# Substitutions in an antibody Fv against CopZ

The target was the copper chaperone CopZ from unclassified Chloroflexota.

Target sequence: MSATSPTEETVRFPVRGMTCGSCVNRIMRAVGRIDGVTKVRVDLVGETTTVRREPALVSNAVLAAAVAEAGYDADLDAAEVIARGVDRSLLDRILGRS

Starting Fv: VH: QVQLVQSGAEVKKPGSSVKVSCKASGGSLRFSAVSWVRQAPGQGLEWMGWILPISGKTNYAQKFQGRVIITADESSNTAYMELNSLKSEDTAVYYCAKPHRDMDEAGEYRPYDSGLIWGQGTMVTVSS VL: DIVLTQTPLSLPVSLGDQASISCRSSQSLLDSDGDNNLHWYLQKPGQSPKLLIYKASNRASGVPDRFSGSGSGTDFTLKISRVEAEDLGVYFCSQSNPAGIYTFGAGTKLELK

Structure prediction before any mutation:
Amino acid sequence: MSATSPTEETVRFPVRGMTCGSCVNRIMRAVGRIDGVTKVRVDLVGETTTVRREPALVSNAVLAAAVAEAGYDADLDAAEVIARGVDRSLLDRILGRS
Amino acid sequence: QVQLVQSGAEVKKPGSSVKVSCKASGGSLRFSAVSWVRQAPGQGLEWMGWILPISGKTNYAQKFQGRVIITADESSNTAYMELNSLKSEDTAVYYCAKPHRDMDEAGEYRPYDSGLIWGQGTMVTVSS
Amino acid sequence: DIVLTQTPLSLPVSLGDQASISCRSSQSLLDSDGDNNLHWYLQKPGQSPKLLIYKASNRASGVPDRFSGSGSGTDFTLKISRVEAEDLGVYFCSQSNPAGIYTFGAGTKLELK
Repeated sequence: MSATSPTEETVRFPVRGMTCGSCVNRIMRAVGRIDGVTKVRVDLVGETTTVRREPALVSNAVLAAAVAEAGYDADLDAAEVIARGVDRSLLDRILGRS
Repeated sequence: QVQLVQSGAEVKKPGSSVKVSCKASGGSLRFSAVSWVRQAPGQGLEWMGWILPISGKTNYAQKFQGRVIITADESSNTAYMELNSLKSEDTAVYYCAKPHRDMDEAGEYRPYDSGLIWGQGTMVTVSS
Repeated sequence: DIVLTQTPLSLPVSLGDQASISCRSSQSLLDSDGDNNLHWYLQKPGQSPKLLIYKASNRASGVPDRFSGSGSGTDFTLKISRVEAEDLGVYFCSQSNPAGIYTFGAGTKLELK
């Protein structure tokens, strides 16, 4: 039942079609509504979106579908995993032993 | 604001199957991990599994693996739970539930789970 | 697997009493954002559970201020400052994780002496 092993990931991917500030809010809400997403950051100038997610629940395909439904094009082939989560309680006490 | 309305009570014989529906109004289930939770008379709550309707992906508690099938129909905004090979021990109220999602307005978009929204429950009685 | 242990399982009270219910988790429920993913529900007879407290200490909309939650990590407490008749029922703690899996305490029945 427990899913506290280091399963959360932070992924960053390009998003095309972001031409204005309101695009940021649309993408943030479109991605943020997905159960299993725990953080969303949209960089309008850099044309990327960074998402912390549970990959067992939220695949790249789900992210792409949500972004497309909002009217934008996510390049998940260019996605990079830039961080991985760990069980914080165990990590704090044993330096990541979980 | 989102409301979950479940199908009516059922009486079943051992060895048969039951399929309970859970229809949402006031919001889409498409991106929600819709869970099924049961409660036998006088007992606690037992999580059975979830479905994420957009992908069709499911996750079942090990106790129910092989007997439970959770599905969703996006066009009707409805999730379903089917439990097969029923036994008297499966007599329970079955709930659908989904997370209420909120966000921190303090500048960083951090969606979080602020508890479950529950359907009204469906009593399933398994008796010979 | 996360196990939630509630104590007591039965709590007889008189109206107007203070009540305190404990929930202990086998693993820390504190996430990387500093939030405790522990929730409290009240289930009255014949009803579905109703949310009282989310993320350990936040009252849900419409919940009277006589209800309060506290704790962090593995130890959590629900307090009712002055029990009213409408507060009787079974209280459950619950946790969720990013994978959408929920576990529940066994419940604490708040009942009249």

All structures here were computed models, and the binding outcomes were predicted from them, not measured.

## CDR-H1 and the surrounding loops

The first trial was H:F31L + H:E108D (H: and L: mark the binder's heavy and light chains, each numbered sequentially; unprefixed residues are the target's). H:Phe31 in CDR-H1 lay against Arg33, Ile34 and Ala66 and shared a backbone hydrogen bond with Asp35, while H:Glu108 in CDR-H3 formed a salt bridge with Lys39. With both substitutions, binding was predicted to be far poorer. No reliable complex emerged, so neither the lost aromatic ring nor the shorter acid could be singled out.

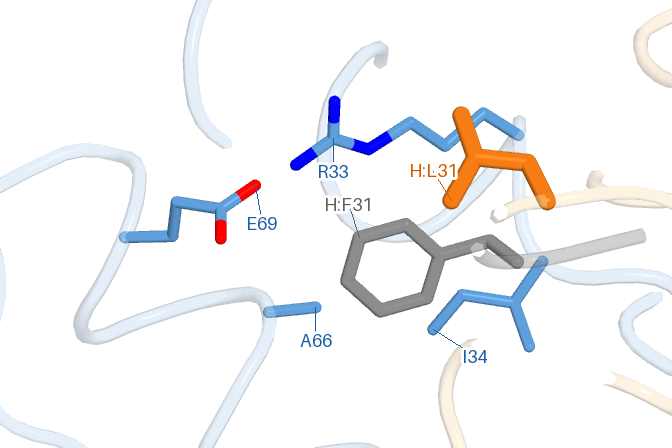
H:F31L beside target Arg33, Ile34 and Ala66, with the old side chain gray, the new one orange and target residues blue. Throughout, dashed lines are the polar contacts of just the one model drawn; the text goes by what most predictions agree on, which may be fewer bonds.

Next came H:Y109K + H:P111W + L:A99M + L:I101Y. In CDR-H3, H:Tyr109 covered Met28, Arg29, Gly32 and Val40, and H:Pro111 touched Gly32 and Thr38. In CDR-L3, L:Ala99 met Glu54, while L:Ile101 had no lasting contact. The mutant's predicted binding was diminished. H:Lys109 kept only Met28 and a backbone bond to Val40. H:Trp111 reached Met28, Gly32 and Val40 and bonded to the Thr38 backbone, L:Met99 added Ala56, and L:Tyr101 stayed unengaged. Losing the ring of H:Tyr109 may have outweighed those gains.

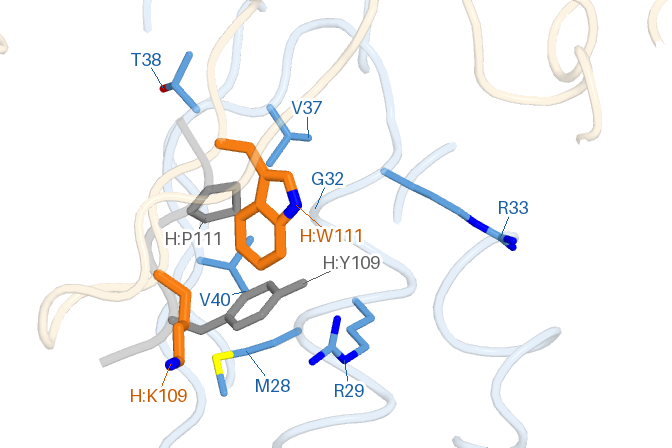
H:Y109K + H:P111W with target Met28, Arg29, Gly32, Thr38 and Val40.

L:S32H replaced a CDR-L1 serine resting against Arg88. The target was expected to find this a much looser partner. The model gave no dependable placement; perhaps the imidazole was too bulky there.

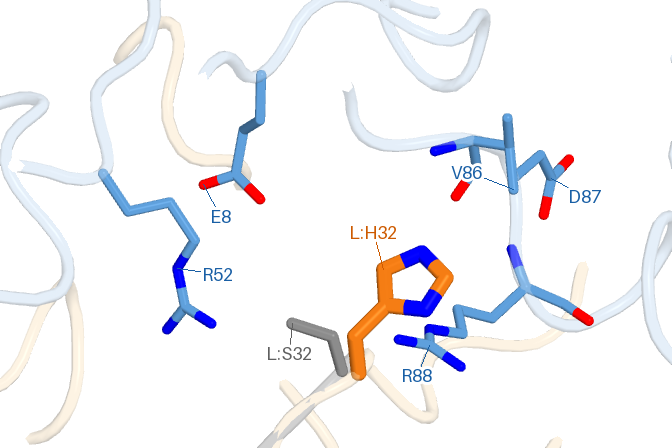
L:S32H with target Glu8, Arg52 and Arg88.

H:F31Y + H:A33P changed the phenylalanine lying on Arg33, Ile34 and Ala66, and an alanine that touched Asp35 and hydrogen-bonded to it through its backbone. Binding was predicted to be far poorer, with no well-defined complex. Proline lacks an amide hydrogen to offer an aspartate, a plausible cause, although the tyrosine hydroxyl could also have contributed.

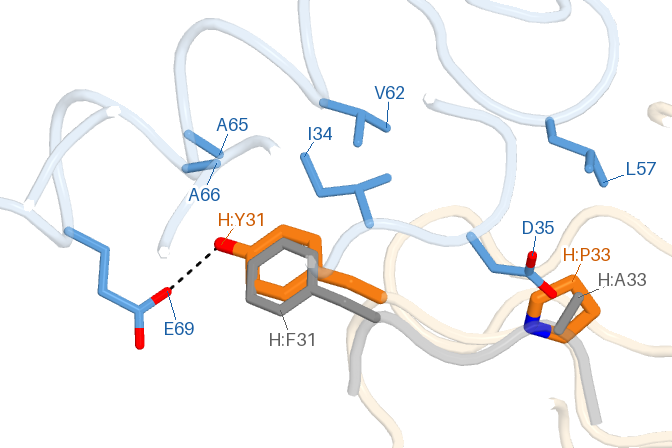
H:F31Y + H:A33P with target Ile34, Asp35, Leu57 and Ala66.

H:F31N + H:S32G + L:S28T + L:T103N removed the same phenylalanine, along with a serine that grazed Asp35 and two residues in CDR-L1 and CDR-L3 without steady contacts. Computed binding was greatly diminished, and the new contacts were uncertain. Polar asparagine may have suited the Ile34 and Ala66 patch badly, and glycine may have loosened the loop.

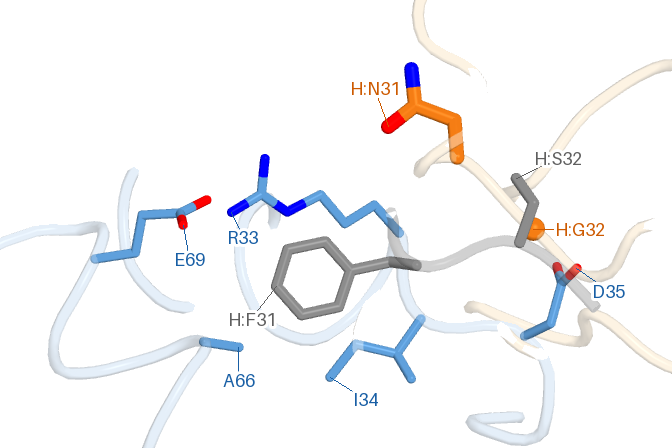
H:F31N + H:S32G with target Arg33, Ile34, Asp35 and Ala66.

## Around target Asp35 and Glu54

H:P99V + H:Y109L altered a CDR-H3 proline sitting against Asp35 and the tyrosine spanning Met28, Arg29, Gly32 and Val40. This Fv was modeled as a much looser partner and could not be placed reliably. Leucine, like lysine earlier, lacked tyrosine's flat face, but losing proline's rigidity might have mattered as much.

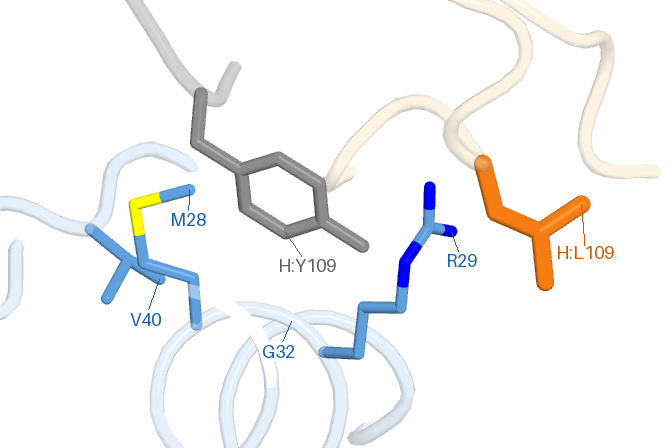
H:Y109L with target Met28, Arg29, Gly32 and Val40.

L:P98L replaced the CDR-L3 proline touching Glu8 and Glu54. With this substitution, binding was expected to be poorer. Leucine found no steady partner, and H:Glu108 lost its packing against Lys39. A larger hydrophobic side chain probably had little to gain beside two glutamates.

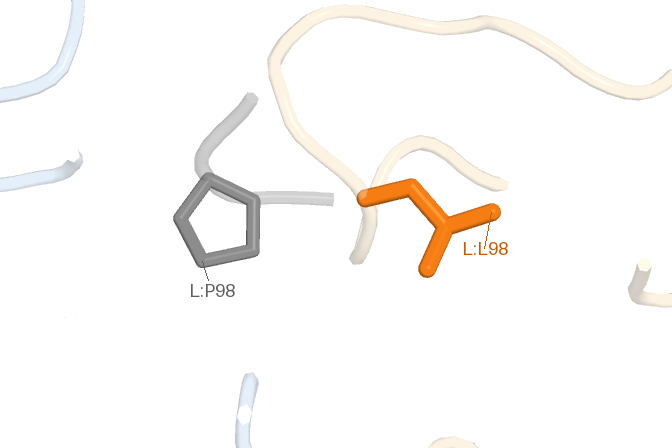
L:P98L, with no target residue near enough to draw.

H:S32D + L:T103I changed the serine skimming Asp35 and a threonine without stable target contact. The mutant's predicted binding fell sharply. No trustworthy geometry resulted, though repulsion between the new carboxylate and Asp35 was a reasonable suspect.

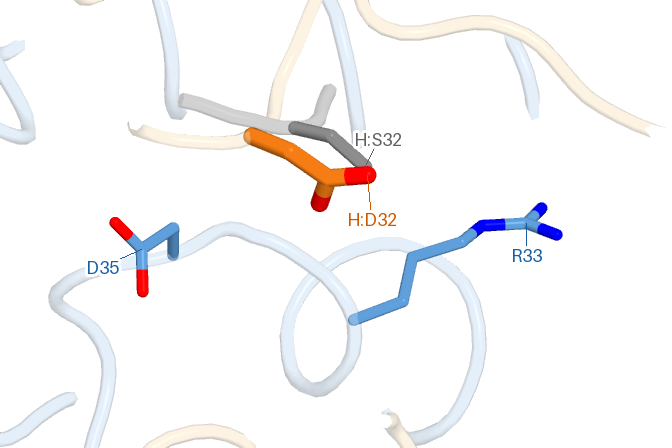
H:S32D with target Arg33 and Asp35.

H:A33E + L:P98K put charges in place of the alanine on Asp35 and the proline on Glu8 and Glu54. The target was predicted to find this a far looser partner, and the binding mode was unresolved. Lysine looked complementary to the glutamates, but another acid beside Asp35 may have overwhelmed any benefit.

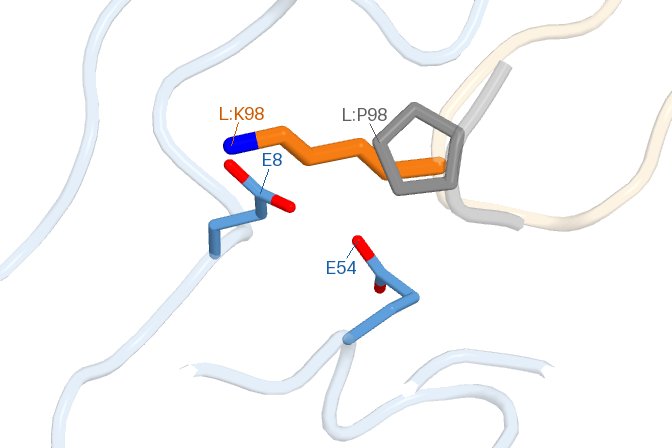
L:P98K with target Glu8 and Glu54.

H:A33Y changed only the alanine bonded to Asp35. Binding was again predicted to be far poorer. Without a credible complex, crowding by the large ring was only an inference. The starting Fv was still the parent sequence.

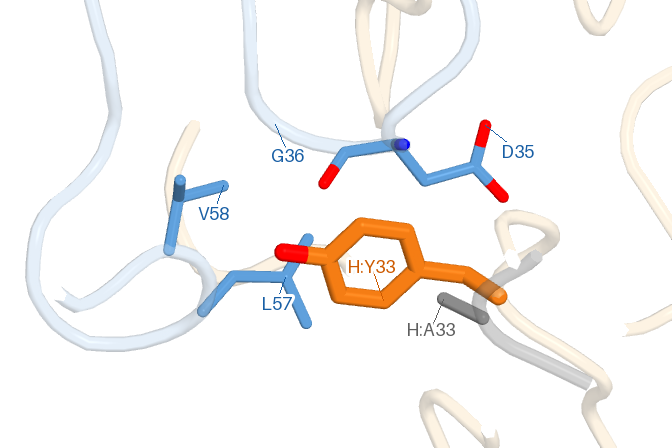
H:A33Y with target Asp35, Gly36, Leu57 and Val58.

## CDR-H3 along target Gly32 to Thr38

H:P111I + H:D113Y replaced the proline on Gly32 and Thr38 and an aspartate with no lasting contact. The mutant's predicted binding was enhanced, and it became the parent sequence. H:Ile111 added Val37 and a backbone hydrogen bond with Thr38. H:Tyr113 lay against Asp35 and bonded to the Gly36 backbone, while H:Arg101 gained packing against Arg33. Freeing a backbone amide and exchanging an acid for a ring near Asp35 could both have helped.

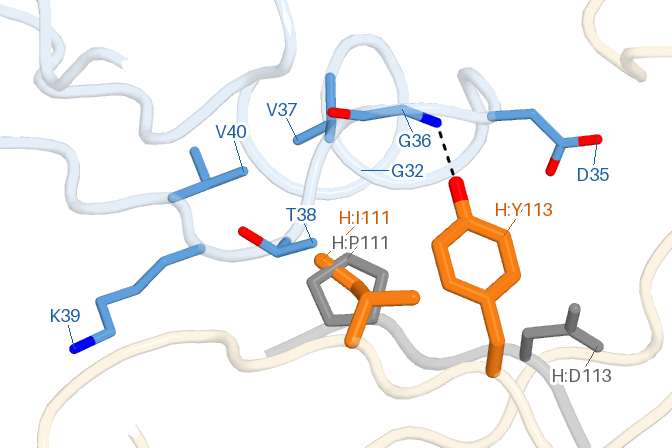
H:P111I + H:D113Y with target Gly32, Asp35, Gly36, Val37 and Thr38.

H:A33V + H:R101K + H:D102S + L:P98S followed. H:Ala33 contacted Asp35; H:Arg101 formed a salt bridge with it, leaned on Arg33 and bonded to the Gly32 and Arg33 backbones. H:Asp102 had no steady partner, and L:Pro98 touched Glu54. The target was expected to find this a tighter partner, so all four were carried forward. H:Val33 held Asp35 and added Leu57, H:Lys101 reproduced arginine's contacts, and H:Ser102 stayed unengaged. L:Ser98 touched Ser5 and hydrogen-bonded to Thr7. Valine's modest extra bulk and the new polar contact were plausible contributors, but neither was isolated.

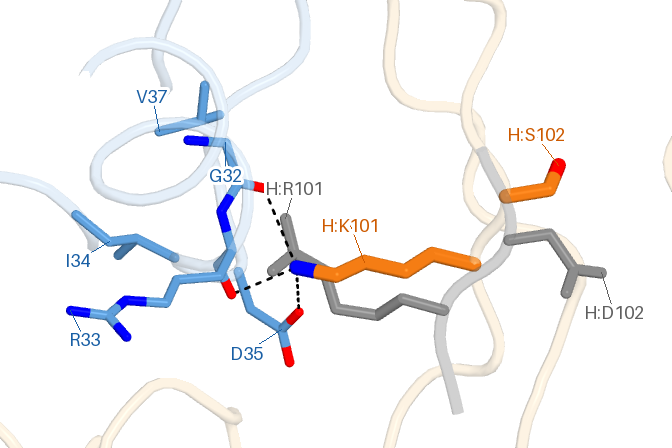
H:R101K + H:D102S with target Gly32, Arg33 and Asp35.

H:I111G removed the side chain resting on Gly32, Val37 and Thr38. Binding was predicted to be poorer than for the new parent sequence. Glycine kept only the Thr38 backbone bond, and H:Lys101 changed backbone partners and lost its Asp35 salt bridge. Isoleucine's bulk therefore seemed to matter beyond the backbone pairing.

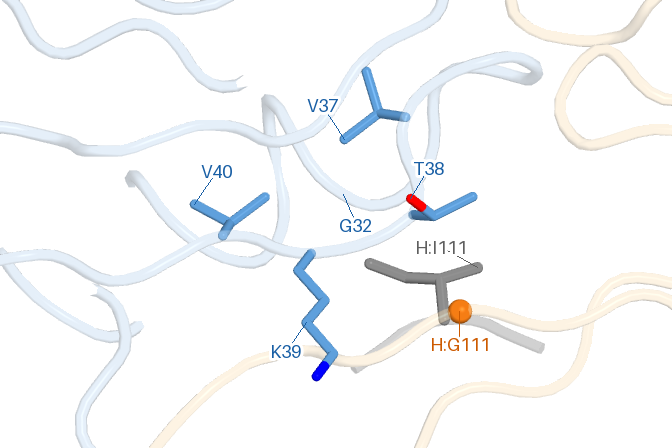
H:I111G with target Gly32, Val37 and Thr38.

H:S32N + H:Y113K changed the serine brushing Asp35 and the tyrosine, which by then touched Met1, Asp35, Val37 and Thr38 and bonded to the Ile34, Gly36 and Val37 backbones. The mutant's computed binding was diminished. H:Asn32 hydrogen-bonded to Asp35 and the Arg33 backbone, but H:Lys113 made no stable contact, and H:Ile111 lost Val37. The tyrosine's network was probably worth more than the asparagine's gains.

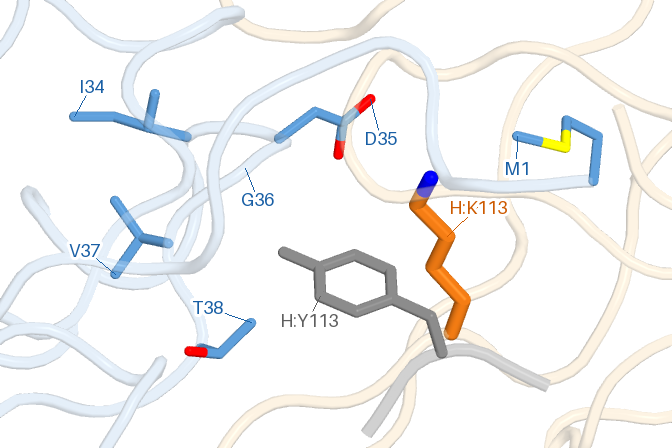
H:Y113K with target Met1 and Ile34 through Thr38.

H:I111T swapped the isoleucine on Gly32, Val37 and Thr38 for a smaller, polar branched residue. The Fv was predicted to be a looser partner. It shifted on the target, with threonine touching Gly32 and bonding to the Val37 and Thr38 backbones, and H:Lys101 again lost its salt bridge. Hydrogen bonding apparently did not make up for hydrophobic packing, and isoleucine stayed.

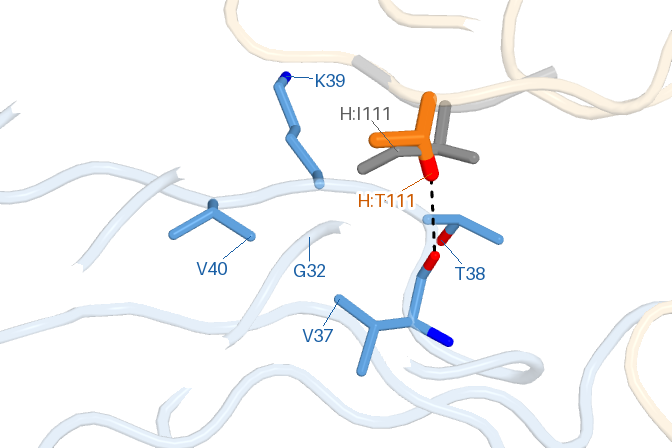
H:I111T with target Gly32, Val37 and Thr38.

## CDR-L3

L:G100F replaced a glycine that had no steady target contact. With this substitution, binding was predicted to be better, and it was kept. The ring settled against Asp35 and Gly36. H:Leu52 gained Leu57 and L:Ser98 bonded to Glu54, although H:Glu108 lost its packing against Lys39. Phenylalanine probably filled unused space beside the target loop already held by the heavy chain.

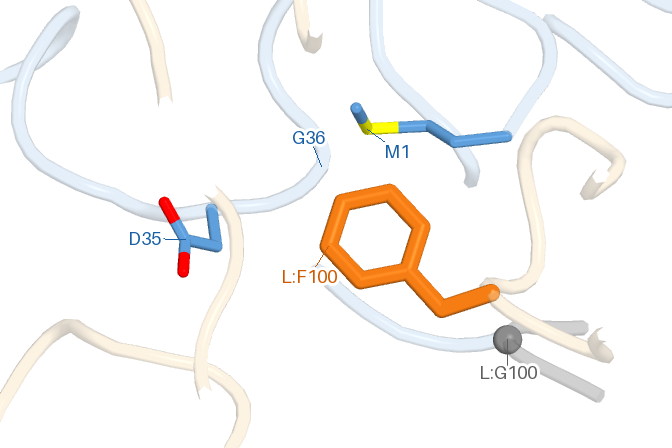
L:G100F with target Met1, Asp35 and Gly36.

## The interface as a whole

The best design carried H:A33V + H:R101K + H:D102S + H:P111I + H:D113Y + L:P98S + L:G100F. It was predicted to bind far better than the starting Fv, with a confidently modeled interface.

Final Fv: VH: QVQLVQSGAEVKKPGSSVKVSCKASGGSLRFSVVSWVRQAPGQGLEWMGWILPISGKTNYAQKFQGRVIITADESSNTAYMELNSLKSEDTAVYYCAKPHKSMDEAGEYRIYYSGLIWGQGTMVTVSS VL: DIVLTQTPLSLPVSLGDQASISCRSSQSLLDSDGDNNLHWYLQKPGQSPKLLIYKASNRASGVPDRFSGSGSGTDFTLKISRVEAEDLGVYFCSQSNSAFIYTFGAGTKLELK

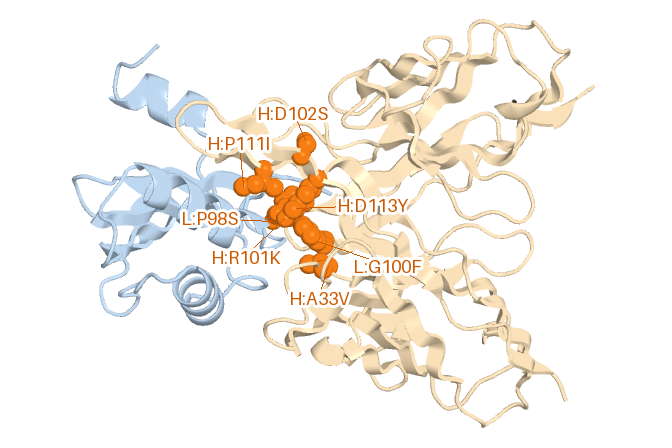
The final complex, with the target pale blue, the binder pale orange and side chains differing from the start as orange spheres.

The predictions favored a binder that surrounded the target's Ile34 to Val37 loop. That meant a positive charge at H:101 for Asp35, a small hydrophobic residue with a free backbone amide at H:33, and aromatic rings at H:113 and L:100. Isoleucine at H:111 combined hydrophobic packing with backbone pairing to Thr38. H:Phe31 and H:Tyr109 covered the neighboring helices and looked worth keeping, although they were only replaced alongside other substitutions. At the edge, the best design used serine at L:98 and kept salt bridges from H:Arg30 to Glu69 and L:Asp33 to Arg52.

The predictions disfavored tyrosine at H:33, glycine or threonine at H:111, histidine at L:32 and leucine at L:98. Combined substitutions also argued, less directly, against proline at H:33 and against acids at H:32 or H:33, next to the target's Asp35.